Client: This site on a Cyanophyceae anti-sigma factor antagonist mixes greasy helical side chains with charged residues and exposed backbone. How does a nanobody cover the first while satisfying the rest?

The target sequence is: MITYRKGNSVLIQPKGHLDLEGGMTLKHKLTEVICDRHDLCIVDLTEVEFIDSAGLTALIYGLNLALENGCRLTLHNPHPSVKLVFEITQLDQVFEIVESTQLEQDFSAMPELIFTAVPLVSAA

The starting nanobody is: QVQLVESGGGLVQPGGSLRLSCAASGFTFSDYVMGWYRQAPGKQRELVARFGTEGRTYYADSVKGRFTISGDNAKNTVYLQMNSLKPEDTAVYYCNAQEYPVSISDKVRMYWGQGTQVTVSS

Consultant: Its CDR3 loop lies against the target's helices, around I60, L63, L67 and V94, while CDR2 reaches the more polar R37, D39 and E68. Numbering is sequential along each chain, with no antibody scheme. All the structures and outcomes here are computed predictions rather than measurements. Each variant is compared with the parent sequence, meaning the best design so far.

Client: How would binding shift if the binder took on V102->L?

Consultant: It is predicted to stay about the same, so valine remains. In CDR3, V102 touches the target's I60 and L63 and hydrogen-bonds through its backbone to N64. Leucine keeps the latter two but loses I60. Small gains elsewhere may compensate.

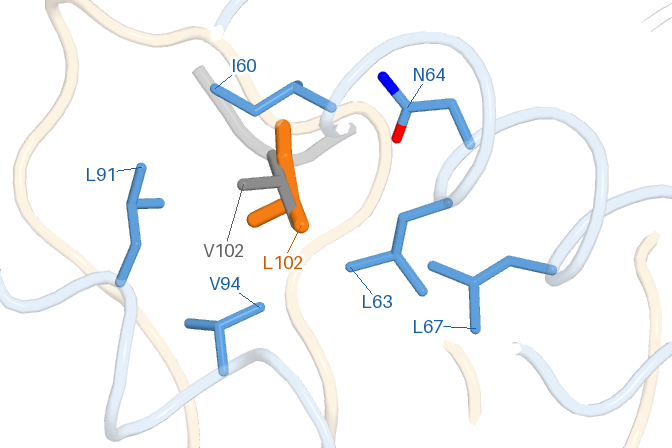
V102->L, with the old side chain gray, the new one orange, and target residues including I60, L63 and N64 blue. In every panel, a dashed line is a polar contact in that particular model; some don't hold up in repeat predictions, and the text doesn't count them.

Client: Is the variant with T53->V and I104->R a stronger binder or a weaker one?

Consultant: A far weaker one, by prediction. In the parent sequence, T53 of CDR2 grazes the target's L67 and E68, and I104 of CDR3 rests on its I60. The variant has no reliable docking arrangement. A charge on that greasy surface could be costly, but the two mutations cannot be separated.

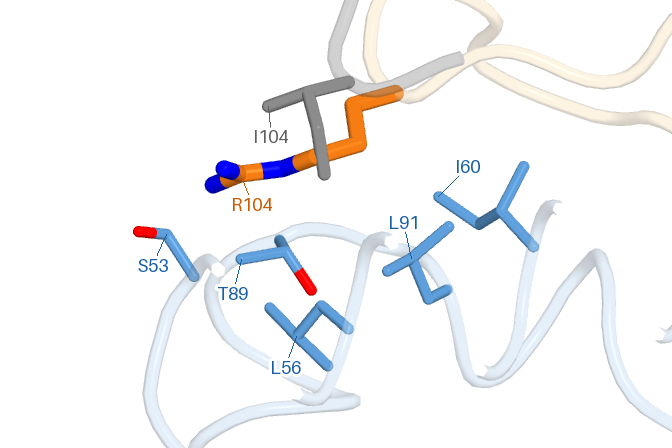
I104->R near target residues L56, I60 and L91.

Client: Were the binder to carry T57->D, how would it fare?

Consultant: Better, according to the prediction, and this becomes the parent sequence. Either residue at this CDR2 position only brushes the target's G70, but the binder's neighbouring R56 gains a backbone-to-backbone hydrogen bond with G70. Aspartate may help indirectly by settling the loop.

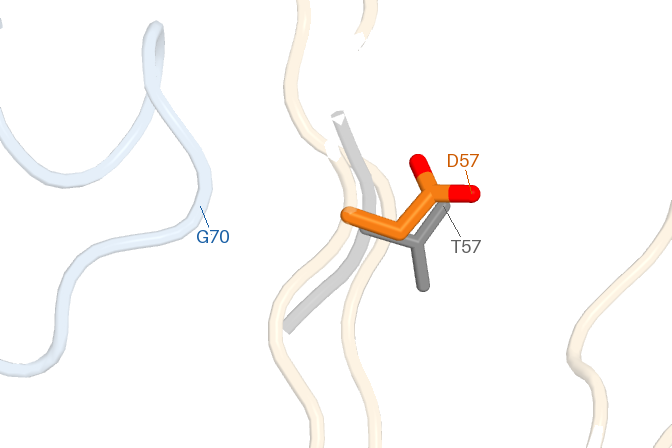
T57->D beside target residue G70.

Client: Is the E54->R variant predicted to bind more strongly?

Consultant: No, it appears comparable and is not kept. In CDR2, E54 lies against the target's E68, with their backbones hydrogen-bonded. Arginine preserves this and adds a salt bridge to E68. Surface ion pairs compete with water, which may explain the lack of benefit.

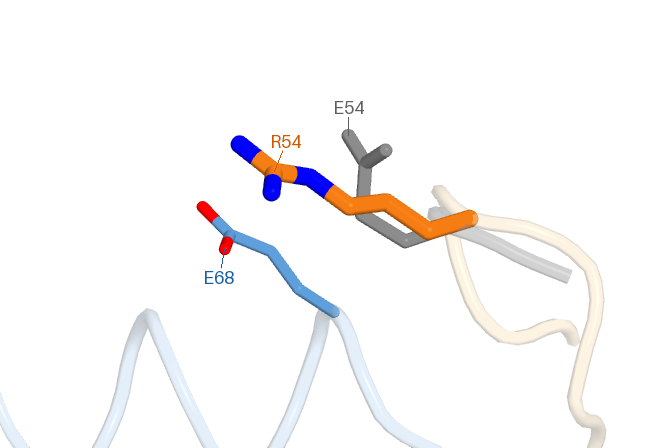
E54->R beside target residue E68.

Client: What happens if we go with R56->P and P101->Q?

Consultant: Predicted binding gets much weaker. The binder's R56 forms a salt bridge with the target's D39 and hydrogen-bonds to the backbone at R37, N69 and G70, while P101 in CDR3 only skims target N64. With both changed, no dependable complex emerges. Proline lacks arginine's charge and its backbone NH, though freeing CDR3 at 101 could also matter.

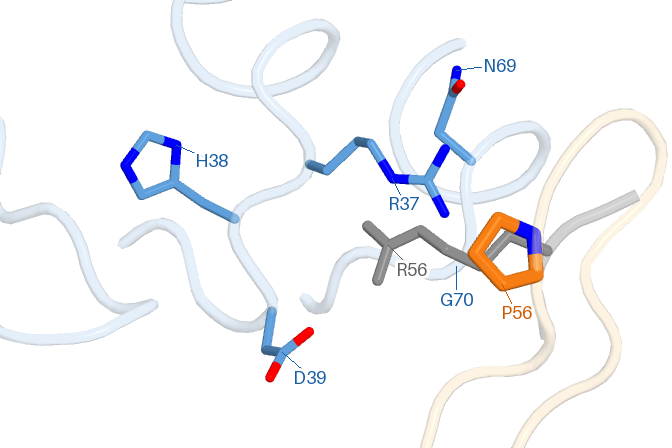
R56->P near target residues R37, D39, N69 and G70.

Client: With R109->P, does the binder become less sticky?

Consultant: Yes, far less sticky in the prediction. In CDR3, R109 hydrogen-bonds to the backbone of the target's T89 and Q90 and leans on Q93 and V94. The variant cannot be placed with confidence. Proline cannot donate those bonds and may also distort the loop.

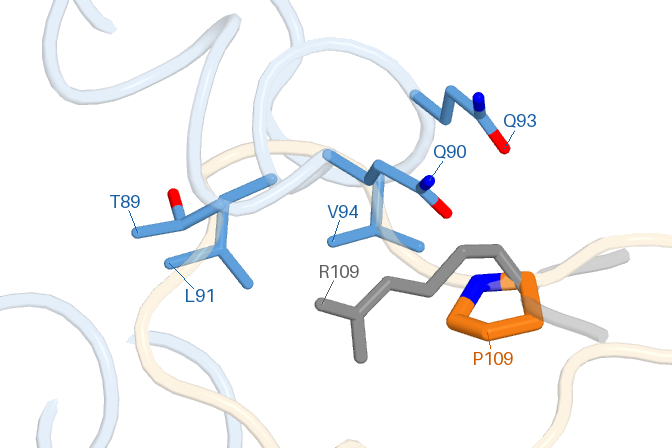
R109->P, laid onto the parent's pose, near target residues T89, Q90, Q93 and V94.

Client: How would binding shift with V33->T and R109->F?

Consultant: It would be expected to weaken. Binder position 33, in CDR1, hardly reaches the target's L67 either way. Phenylalanine contacts the target's Q90, L91, Q93 and V94 but gives up arginine's hydrogen bonds. The extra packing may not repay that loss, although V33->T could contribute.

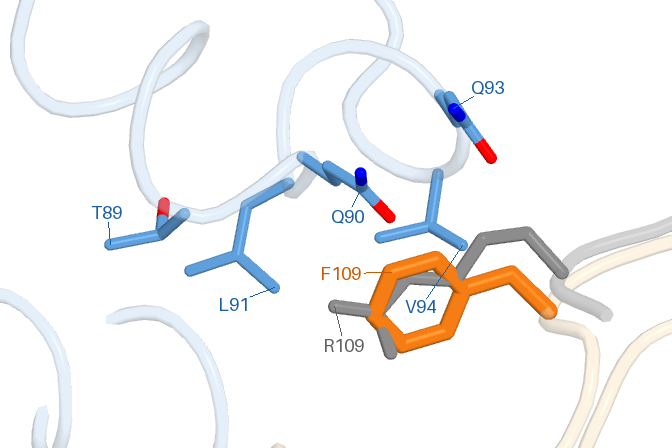
R109->F among target residues T89, Q90, L91, Q93 and V94.

Client: Which better describes the R56->Y variant, stronger or weaker?

Consultant: Much weaker, as modelled, with no trustworthy bound arrangement. Tyrosine cannot replace the salt bridge to the target's D39, and its rigid ring probably cannot reproduce arginine's hydrogen bonds to the target backbone. This time the change at 56 alone is responsible.

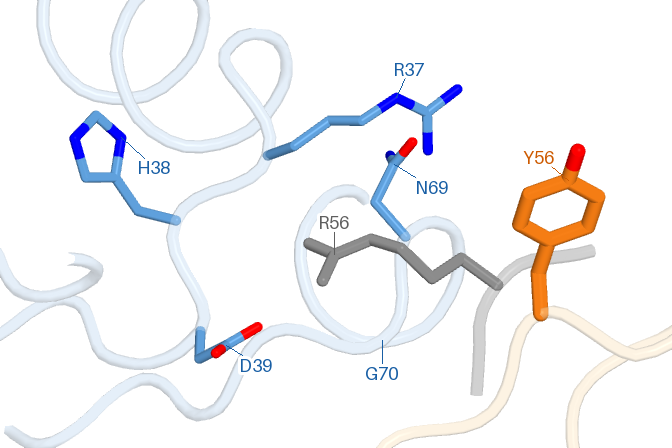
R56->Y, laid onto the parent's pose, near target residues R37, D39 and N69.

Client: How would a binder carrying G52->S fare?

Consultant: It is predicted to be on par with the parent sequence, so glycine stays. This CDR2 glycine sits at the fringe of the target's L67, E68 and G70. Serine adds contact with target N69, but backbone hydrogen bonds from binder T53 to L67 and binder R56 to G70 disappear, perhaps cancelling the gain.

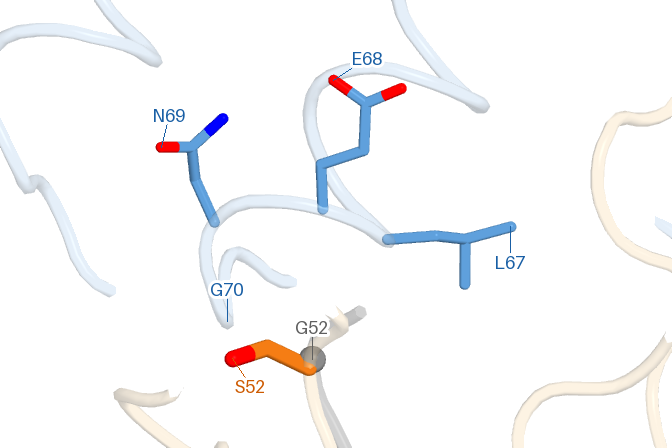
G52->S beside target residues L67, E68, N69 and G70.

Client: Is the V102->Y variant predicted to bind more strongly?

Consultant: No, it appears to bind far more weakly. Valine fits against the target's I60 and L63, whereas tyrosine leaves no convincing complex. Since leucine is tolerated, this spot probably accepts a modest aliphatic side chain but not a large ring with a polar tip.

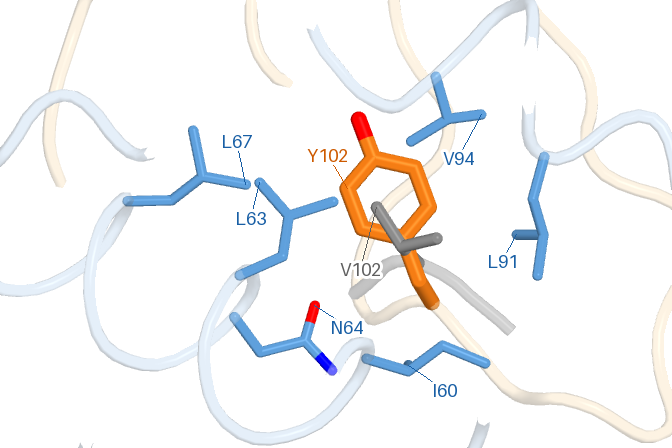
V102->Y among target residues I60, L63, N64 and V94.

Client: What happens to binding with M110->L?

Consultant: It drops sharply in the prediction. Both side chains at this CDR3 position make only glancing contact with the target's Q93 and V94, so local contacts do not explain it. In CDR2, binder T53 and E54 lose backbone hydrogen bonds to target L67 and E68, respectively. Those losses may outweigh the new contacts elsewhere.

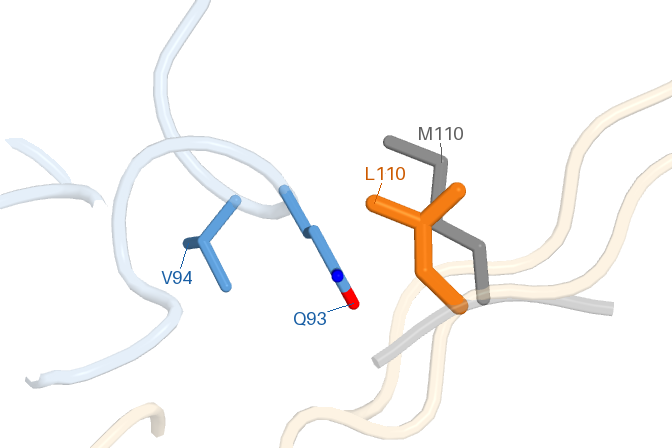
M110->L beside target residues Q93 and V94.

Client: With R50->Q and I104->L, does the binder become less sticky?

Consultant: Yes, it is computed to be much less sticky. R50 in CDR2 lies on the target's L67, and binder I104 on its I60, but the variant finds no secure placement. Glutamine is shorter than arginine and leucine branches differently from isoleucine, so either could spoil the fit.

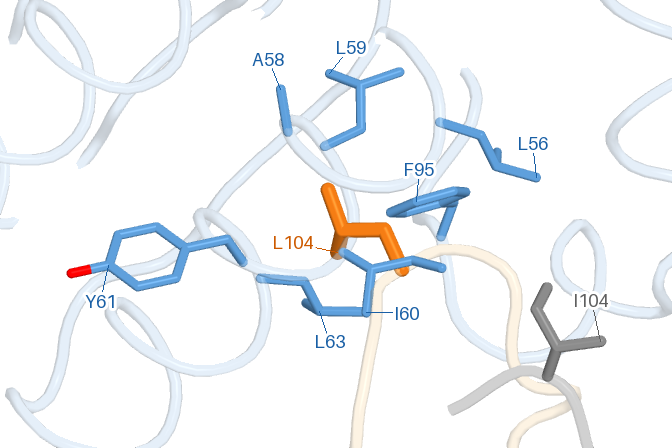
I104->L, laid onto the parent's pose, near target residues L56, I60 and L63.

Client: How would binding shift if the binder took on Y100->K and V102->S?

Consultant: It is predicted to weaken greatly. In CDR3, Y100 spreads over the target's N64, L67 and E68 and hydrogen-bonds to E68, while binder V102 covers I60 and L63. No reliable pose remains. Losing both the ring and the valine probably strips away nonpolar packing, though their shares are unknown.

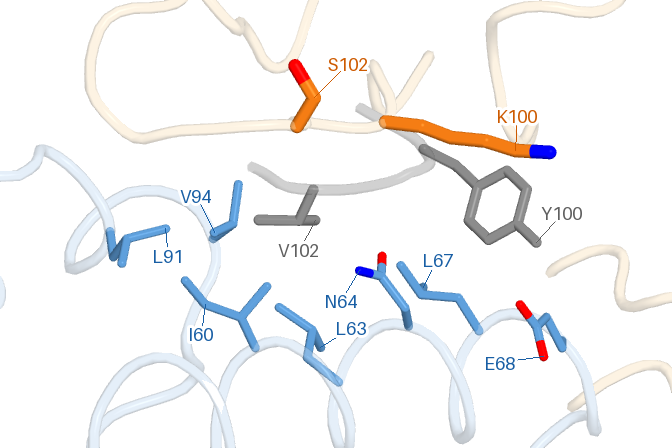
Y100->K and V102->S, laid onto the parent's pose, near target residues I60, L63, N64, L67 and E68.

Client: Is the E99->W variant a stronger binder or a weaker one?

Consultant: A far weaker one, as computed. The binder's E99, in CDR3, scarcely meets target L67, and tryptophan makes no lasting target contact. Some packing appears elsewhere, but binder T53 and R56 lose hydrogen bonds to the backbone of target L67 and N69. The bulky ring may disturb how the loops sit.

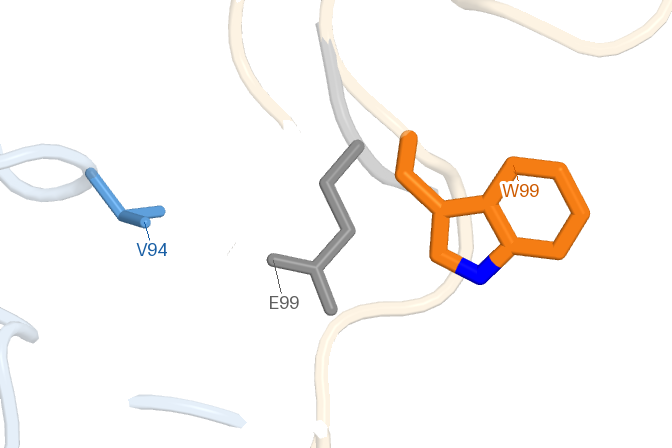
E99->W with target residue V94.

Client: Were the binder to carry T53->A and E99->P, how would it fare?

Consultant: Far better, by prediction, and this becomes the parent sequence. T53 has backbone hydrogen bonds with the target's L67 and E68; alanine keeps the first and rests against E68. Proline only brushes target L67 and V94. Binder E54 loses its backbone bond to E68, but the framework gains contacts: Y37 touches and hydrogen-bonds to target E96, and Q44 bonds to the backbone of the target's own E99. Proline may stiffen CDR3 and alanine may ease the fit, but neither can be credited alone.

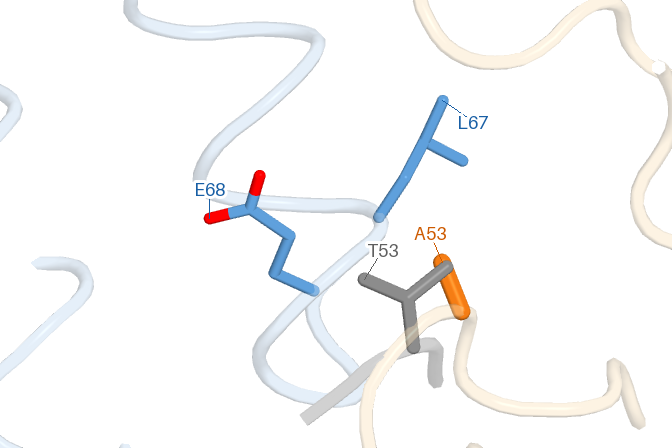
T53->A beside target residues L67 and E68.

Client: Is the variant with D57->Q and Y58->R predicted to bind more strongly?

Consultant: No, it appears to bind more weakly. Glutamine loses aspartate's faint contact with target G70. In CDR2, Y58 lies across the target's D39, G70, C71 and R72. Arginine keeps G70, forms a salt bridge with D39 and bonds to the backbone of target R37 and N69. However, the binder shifts, losing its K64 salt bridge to D39, its Q44 hydrogen bond and its R50 contact with L67. The new bonds seem to come at the expense of existing ones.

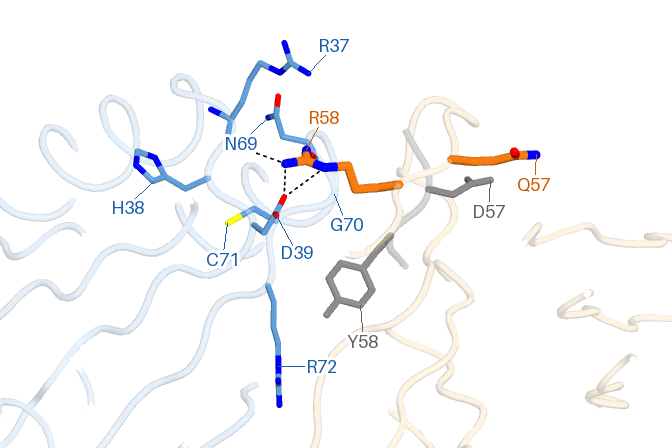
D57->Q and Y58->R near target residues R37, D39, N69, G70 and R72.

Client: Which design comes out best overall?

Consultant: The one carrying T53->A, T57->D and E99->P. It is predicted to bind far better than the start, with a confidently modelled interface.

Its sequence is: QVQLVESGGGLVQPGGSLRLSCAASGFTFSDYVMGWYRQAPGKQRELVARFGAEGRDYYADSVKGRFTISGDNAKNTVYLQMNSLKPEDTAVYYCNAQPYPVSISDKVRMYWGQGTQVTVSS

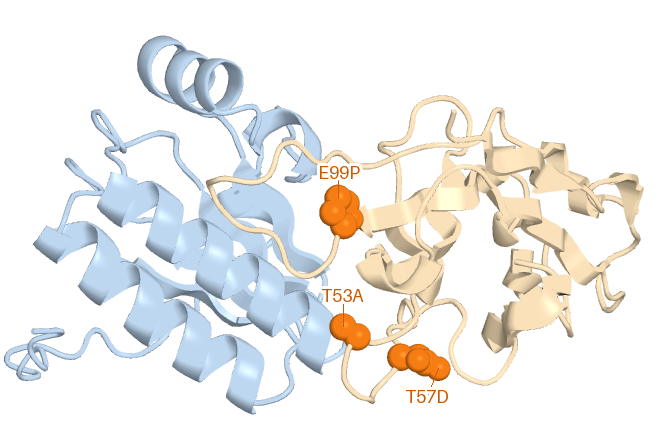
The final complex, with the target pale blue, the binder pale orange, and the side chains from T53->A, T57->D and E99->P as orange spheres.

Client: So what does this target want from a binder?

Consultant: The predictions favor nonpolar cover for its helices: the binder's aromatic Y100 over L67, a modest aliphatic residue at 102 against I60 and L63, and I104 against L56 and I60. Around that core, they favor the binder's A53 backbone bonded to target L67, Y58 across G70 to R72, K64 paired with D39, and Y37 and Q44 reaching E96 and E99. Aspartate at 57 and the pairing of A53 with P99 are favored, perhaps for loop shape.

They also favor keeping the binder's M110, R56 and R109, although the two arginines' earlier hydrogen bonds are absent from the final model. They argue against large rings at 56, 99 or 102, proline at 109, and combinations that put polar side chains on the greasy patch. An added salt bridge is no guarantee of a predicted gain, especially when existing contacts are lost.